# Mutating an antibody Fv against an OsmC family peroxiredoxin

The starting design was an antibody Fv modelled against a mostly helical surface of an OsmC family peroxiredoxin from a Betaproteobacteria bacterium. Every structure and effect described here came from computational prediction, not from measurement.

Target sequence: MAKVVVRKSEAEGFYTGTAGDFKIEIERGEIRSPRSIDLVLLGLGSCTIATIAHYLRRKGLPADAVDVELAAHFDEKTGAYGDFSVRLHVVDSIPPETRKVIAGIAKTCRIHRTLESALRISTELAEPSAAPGAPSI

Starting Fv: VH: EVQLVESGGGLVQPGGSLRLSCAASGFTFRGYSIDWVRQAPGKGLEWVADVNPNKGETIYNQRFKGRFTLSVDRSKNTLYLQMNSLRAEDTAVYYCARTSLLQRAMDYWGQGTLVTVSS VL: DIQMTQSPSSLSASVGDRVTITCKASQDIMDELAWYQQKPGKAPKLLIYSADTLQTGVPSRFSGSGSGTDFTLTISSLQPEDFATYYCQQVLLQPWTFGQGTKVEIK

This is the structural model for those sequences.
């Protein structure tokens, strides 16, 4: 189970996102911190590059041979982010047939498959006085 | 319930054309592609093409270059496979199948429609 | 294109036998493999996806294993209704490709 908590920070206008022992600072105005969409793209990008690196290690190839560039288009008509794009930058020493496989591998990462699926998001109110991150019972 | 119903198969002369339909119901297209797979009599399965109806993206097996075109009518929840310049080797049962993008597998298949290309 | 080769092309077995069908990919496809069952006159039916994950509603006597290039479908105790042709399919790279099929006949 993956779990994160976002709550007010001691710094005015900031929230702290916590995942285990790691923290990120999030500014309400999103000027001095990544935007929400940037965090989504970083999640997809980290999964994509890790999946490709795993494959390259299995093949005895440099695991750091690929950089991943991601973008998302905000559609004013729908009020939502539309098409996400993933661009793979592969070092020249990787053979052309392997580059085709790398493009296929990129699509198999768990976050890519999750984002293309029919997600269910449920929202509930916690019991009064429940601490953030406490298990629901 | 999920349904995929193929239609439009029949007998056609070599060099002729035929349009197959796949009527989809019982699910929403998000998270799926719709694929065409064919099976010649007594033979195995061969992938023809697919479409992601939400993206409108179509991908073809290069073996069918320029002869087959896949399209979607979202208002009817129906996919079409336009087949041109038909040859005897195109004789097959044509299935449409739903591919789960999460599972990466064809989790539901129609019953197929027979195309016979013969003089 | 990725070629998928199944073995054997056909086999005969008795009810209760353990049946093993193999599928070999022409290149590393990780676990991106599905297995299908096709009975005469019917469309294929999904059995296994991701090489080893059983589709909902499929009997537990079916199992899949393998990764990379070598994959196996096992029927632990063959039943009369398992008379069918079985296909593997790679789903790493388009065009998706199927093995040539393995026909299982019940003695």
């Amino acid at each position: 189970m993956a779990k994160v908590v976002v709550r007010k920070s001691e710094a005015e206008g900031f929230y702290t996102g916590t995942a285990g022992d790691f923290k990120i600072e999030i500014e309400r105005g999103e000027i001095r911190s990544p935007r929400s969409i940037d965090l989504v793209l970083l999640g997809l990008g980290s999964c994509t590059i890790a999946t490709i690196a795993h494959y390259l290690r299995r093949k005895g190839l440099p695991a750091d041979a690929v950089d991943v560039e991601l973008a998302a288009h905000f559609d004013e008509k729908t009020g939502a982010y539309g098409d996400f794009s993933v661009r793979l930058h592969v070092v020249d020493s990787i053979p052309p047939e392997t580059r085709k496989v790398i493009a296929g591998i990129a699509k198999t990462c768990r976050i890519h498959r999750t984002l293309e699926s029919a997600l269910r998001i449920s929202t509930e109110l916690a019991e009064p006085s429940a601490a953030p991150g406490a298990p629901s019972i | 319930e999920v349904q995929l119903v193929e239609s439009g198969g029949g007998l056609v002369q070599p060099g002729g054309s035929l349009r197959l339909s796949c009527a989809a119901s019982g699910f929403t297209f998000r998270g799926y592609s719709i694929d065409w797979v064919r099976q010649a009599p007594g033979k195995g399965l061969e992938w023809v093409a697919d479409v992601n109806p939400n993206k409108g993206e179509t991908i073809y097996n290069q073996r069918f270059k320029g002869r087959f075109t896949l399209s979607v009518d979202r208002s009817k929840n129906t996919l079409y496979l336009q087949m041109n310049s038909l040859r005897a080797e195109d004789t097959a049962v044509y299935y449409c199948a739903r591919t789960s993008l999460l599972q990466r597998a064809m989790d539901y298949w129609g019953q197929g429609t027979l195309v016979t290309v013969s003089s | 294109d990725i070629q998928m080769t199944q073995s054997p092309s056909s086999l005969s077995a008795s009810v209760g036998d353990r049946v093993t069908i193999t599928c070999k990919a022409s290149q590393d496809i990780m676990d991106e493999l599905a297995w299908y069952q096709q009975k005469p006159g019917k469309a294929p039916k999904l059995l296994i996806y991701s090489a080893d994950t059983l589709q909902t509603g499929v009997p537990s006597r079916f199992s899949g294993s393998g990764s990379g290039t070598d994959f196996t479908l096992t029927i632990s105790s063959l039943q009369p209704e398992d008379f069918a042709t079985y296909y593997c399919q790679q789903v790493l790279l388009q065009p998706w490709t199927f093995g040539q099929g393995t026909k299982v006949e019940i003695k």

Residues are numbered sequentially along each chain. Light-chain Asp28, Met30, Leu92 and Leu93 covered a target patch formed by Tyr55, Arg58, Val101 and Ile105. Light-chain Glu32 and heavy-chain Leu102 and Arg104 gathered around target Arg113. Further along, heavy-chain Lys55 paired with target Glu116, and heavy-chain Arg30 hydrogen-bonded to the backbone of target Leu115.

## Around target Arg113

The first mutant was heavy-chain L102F, in CDR-H3. The leucine had rested against target Arg113 and Ser117, with a hydrogen bond from its backbone to Arg113. The mutation was predicted to be harmless but no improvement, so the starting design remained the running best. Phenylalanine kept those contacts and also reached target Arg110 and Thr114, so touching more of the target did not by itself improve the prediction.

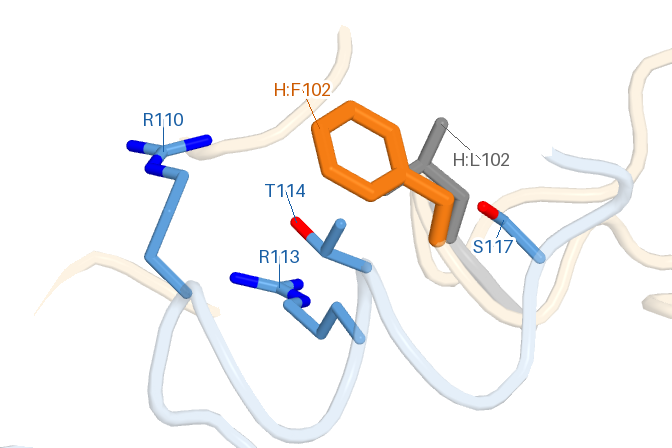
Heavy-chain L102F beside target Arg110, Arg113, Thr114 and Ser117, with the old side chain gray, the new one orange and target residues blue. Throughout, dashed lines are the polar contacts of just the one model drawn; some don't hold up in repeat predictions, and the text doesn't count them.

Light-chain E32I replaced a CDR-L1 glutamate that lay against target Thr108 and formed a salt bridge with Arg113. This mutant was a poorer predicted binder and was dropped. It could not be placed reliably on the target, but a likely cost was the loss of a negative partner for the arginine.

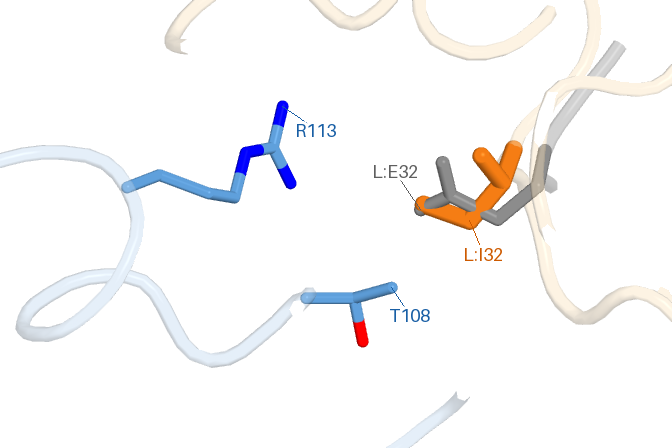
Light-chain E32I with target Thr108 and Arg113.

## The light-chain loops and the heavy-chain edge

Light-chain D28P changed a CDR-L1 aspartate that touched target Tyr55 and made a salt bridge to Arg58. The prediction was that it would be harmful, and no dependable binding geometry emerged. Proline removes the charge and also restricts the backbone, so an altered loop shape may have mattered as much as the lost salt bridge.

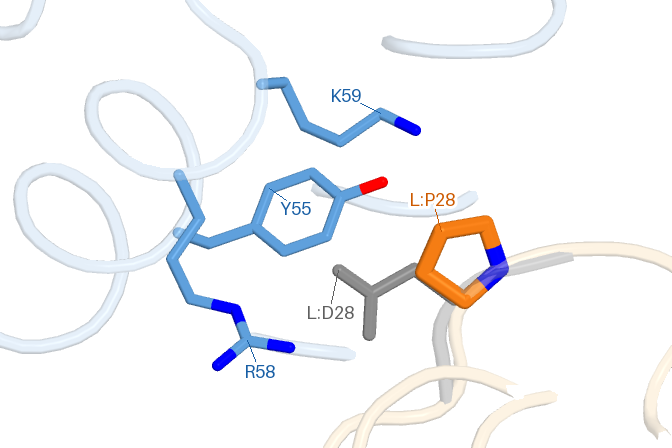
Light-chain D28P, laid onto the earlier design's pose, with target Tyr55, Arg58 and Lys59.

The next mutant combined heavy-chain K55H with light-chain M30V+E32Q. On the target, the lysine had paired with Glu116, the methionine had leaned on Tyr55 and Ile105, and the glutamate had met Thr108 and Arg113. Together they gave a poorer predicted binder whose placement was uncertain. Giving up salt bridges on both chains was a plausible cause, though no single mutation could be blamed.

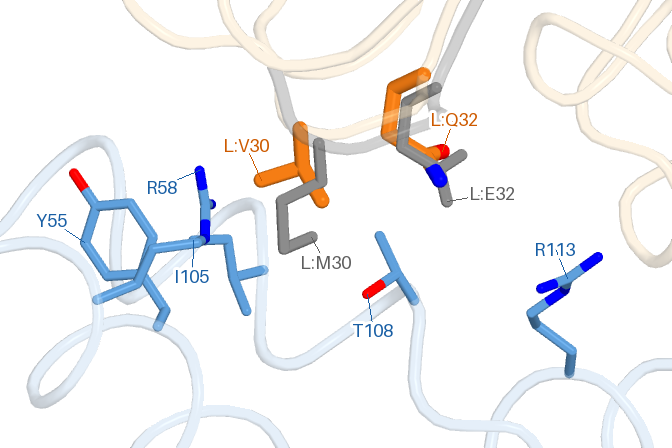
Light-chain M30V+E32Q with target Tyr55, Arg58, Ile105, Thr108 and Arg113.

In CDR-L3, light-chain L93K put a lysine where leucine had touched target Val101. It was predicted to be harmful, and its contacts could not be trusted. A charged side chain was probably a poor substitute for a hydrophobic one beside that valine, particularly with target Lys100 nearby.

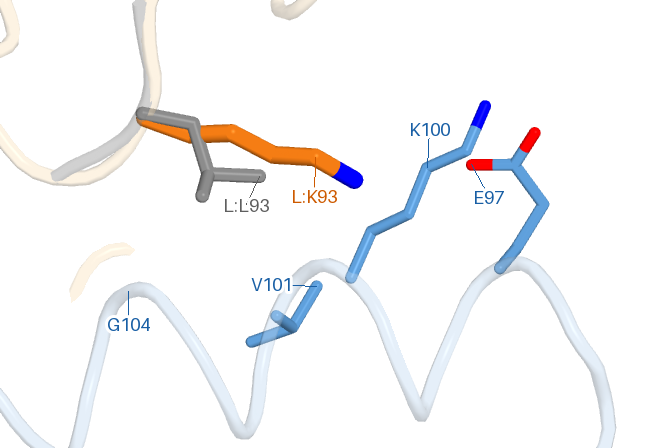
Light-chain L93K, overlaid on the earlier design's pose, with target Glu97, Lys100, Val101 and Gly104.

Heavy-chain G31A added a methyl group to a CDR-H1 residue that only grazed target Glu116 and Ser117. The result was a poorer predicted binder with no well-defined pose, leaving the starting design as the running best. Such faint contacts did not explain the loss, although the loop may have needed glycine's backbone freedom.

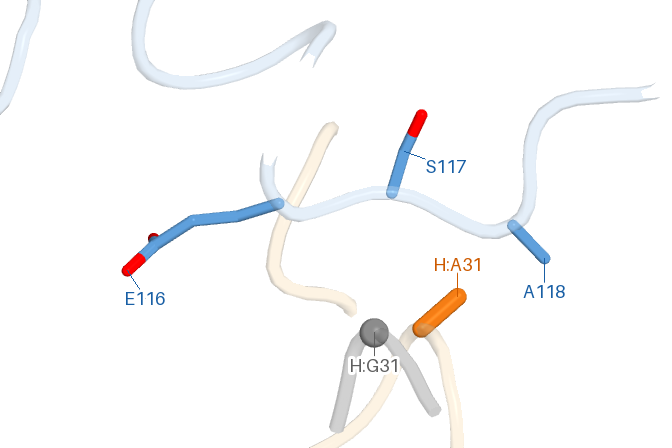
Heavy-chain G31A with target Glu116, Ser117 and Ala118.

## Facing target Arg110 and Arg113

Light-chain S50E changed a CDR-L2 serine that just brushed target Arg113. This mutant was a better predicted binder and became the running best. The glutamate formed salt bridges with target Arg110 and Arg113, while heavy-chain Leu102 lost its contact with target Ser117. The longer, acidic side chain apparently reached positive charges that serine could not complement.

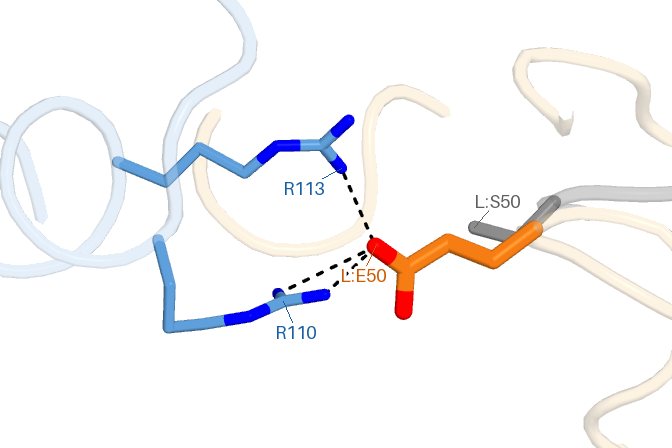
Light-chain S50E with target Arg110 and Arg113.

On that background, heavy-chain L102W replaced the leucine that still lay against target Arg113 and hydrogen-bonded to it through the backbone. Tryptophan was predicted to be harmful and was not kept. The model settled on no convincing arrangement. Since phenylalanine had been tolerated in the earlier background, the larger indole ring may have exceeded the available room.

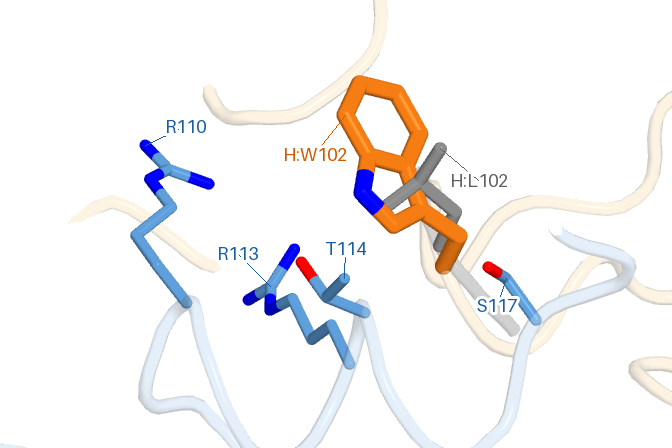
Heavy-chain L102W with target Arg110, Arg113, Thr114 and Ser117.

## The flanks at target Tyr55 and Glu116

Heavy-chain T58I+L101K came together with light-chain D28L. The threonine had no consistent target contact, the leucine only skimmed target Arg113 and Glu116, and the aspartate met target Tyr55 and Arg58. The combination was predicted to be helpful, and all three mutations were carried forward.

Heavy-chain Lys101 lay against target Glu116 and formed a salt bridge with it, while heavy-chain Ile58 made no lasting contact. Light-chain Leu28 rested on target Tyr55 and Arg58. Either the new charge pair or the nonpolar packing could have contributed, but neither was tested alone. The aspartate's salt bridge was at least dispensable here, which fitted the idea that proline had brought a problem of its own.

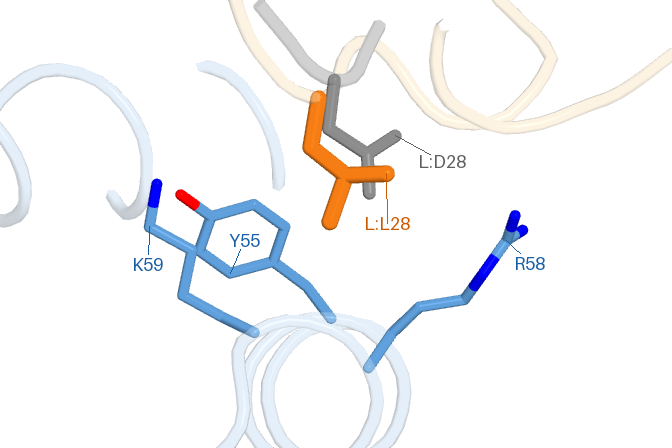
Light-chain D28L with target Tyr55, Arg58 and Lys59.

## Along the target from Gly104 to Glu116

Light-chain L28E+E32W+L92N altered the leucine on target Tyr55 and Arg58, the glutamate at target Thr108 and Arg113, and the leucine that by then touched target Gly104 and Ile105. This was a far poorer predicted binder, without a credible pose, and it was discarded. Losing hydrophobic packing along with a salt bridge could have accounted for that, but the contributions were not separable.

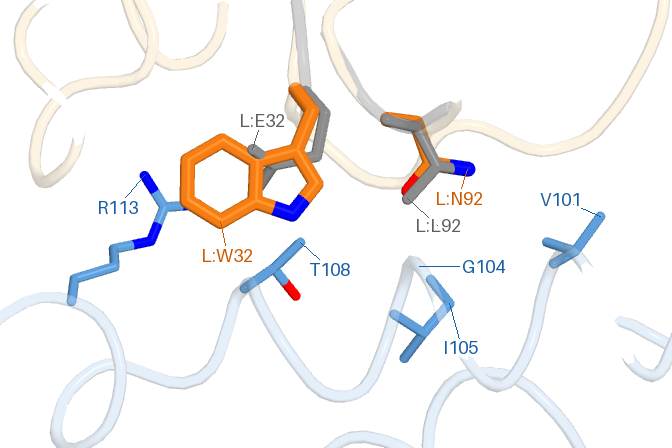
Light-chain E32W+L92N, laid onto the earlier design's pose, with target Val101, Gly104, Ile105, Thr108 and Arg113.

Light-chain L92R changed only the leucine over target Gly104 and Ile105. It was predicted to be very harmful, and the binding geometry was unresolved. Arginine probably suited this spot badly, being long and charged where the target offered a nonpolar helix surface.

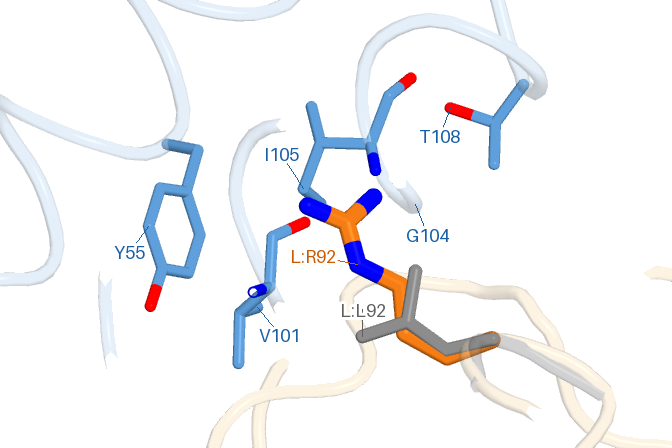
Light-chain L92R, overlaid on the earlier design's pose, with target Tyr55, Val101, Gly104, Ile105 and Thr108.

Light-chain L92V exchanged the same leucine, still on target Gly104 and Ile105, for valine. A better predicted binder resulted, and it became the running best. Valine touched the same target residues, so the contacts alone did not explain the gain. A shorter hydrophobic side chain may have fitted more comfortably against the helix.

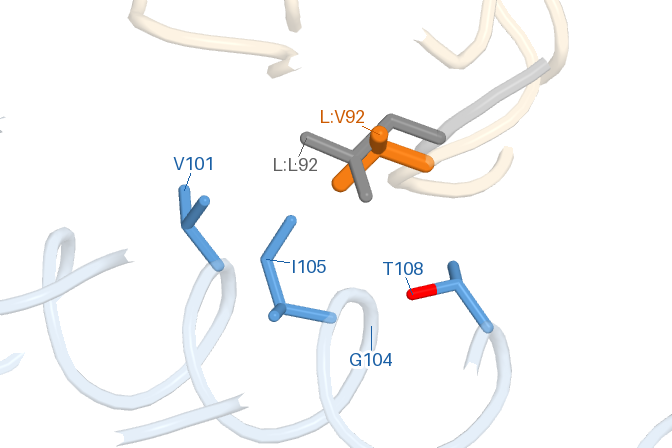
Light-chain L92V with target Val101, Gly104, Ile105 and Thr108.

Heavy-chain K101N+L102K was then combined with light-chain E50Q. At this stage the lysine touched target Glu116 without the earlier salt bridge, the leucine held its contacts with target Arg113, and the glutamate bridged target Arg110 and Arg113. The set was predicted to be strongly harmful and was rejected. No reliable complex was available to inspect, but removing an acid while placing a lysine beside those arginines plausibly traded attraction for repulsion.

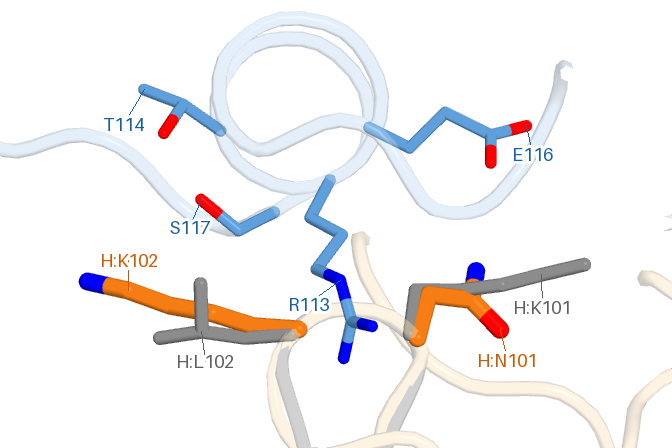
Heavy-chain K101N+L102K, laid onto the earlier design's pose, with target Arg113, Thr114, Glu116 and Ser117.

Light-chain E32W, on its own, replaced the glutamate that touched target Thr108 and paired with Arg113. The mutant was a far poorer predicted binder, so the running best stood. Its pose was uncertain, but every mutant lacking this glutamate had lost ground, suggesting that the charge mattered. Tryptophan's bulk may have added to the cost.

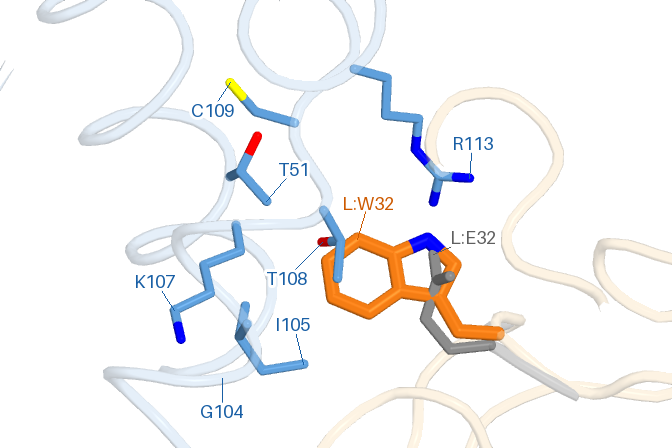
Light-chain E32W with target residues including Gly104, Ile105, Lys107, Thr108 and Arg113.

## The whole interface

The overall best design carried heavy-chain T58I+L101K and light-chain D28L+S50E+L92V. It was a far better predicted binder than the start, although its interface was modelled with only moderate confidence.

Final Fv: VH: EVQLVESGGGLVQPGGSLRLSCAASGFTFRGYSIDWVRQAPGKGLEWVADVNPNKGEIIYNQRFKGRFTLSVDRSKNTLYLQMNSLRAEDTAVYYCARTSKLQRAMDYWGQGTLVTVSS VL: DIQMTQSPSSLSASVGDRVTITCKASQLIMDELAWYQQKPGKAPKLLIYEADTLQTGVPSRFSGSGSGTDFTLTISSLQPEDFATYYCQQVVLQPWTFGQGTKVEIK

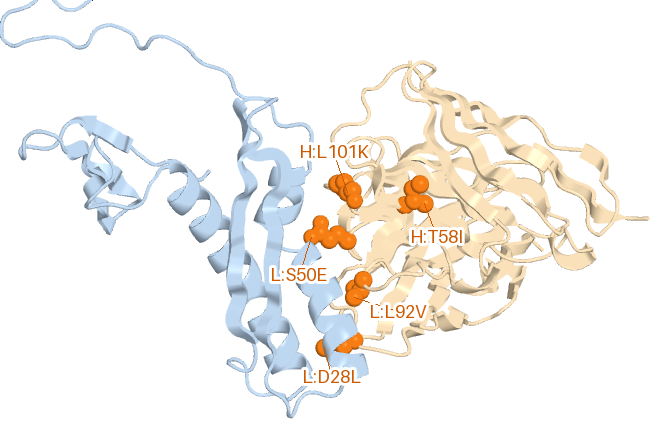
The final complex, with the target pale blue, the binder pale orange and side chains that differ from the start as orange spheres.

The predictions favored acidic side chains facing the target's arginines: light-chain Glu32 at target Arg113, and light-chain Glu50 at target Arg110 and Arg113. They also favored hydrophobic residues in CDR-L3, with compact light-chain Val92 over target Gly104 and Ile105, and light-chain Leu93, which ended up against target Lys100. Light-chain Leu28 and Met30 covered target Tyr55 and Arg58, and heavy-chain Lys55 and Lys101 faced target Glu116, though the individual value of these residues was never isolated.

Leucine or phenylalanine suited heavy-chain position 102, and glycine was preferred to alanine at heavy-chain position 31. The predictions argued against replacing light-chain Glu32 with an uncharged residue, putting positive charge at light-chain positions 92 or 93, and introducing proline at light-chain position 28 or tryptophan at heavy-chain position 102.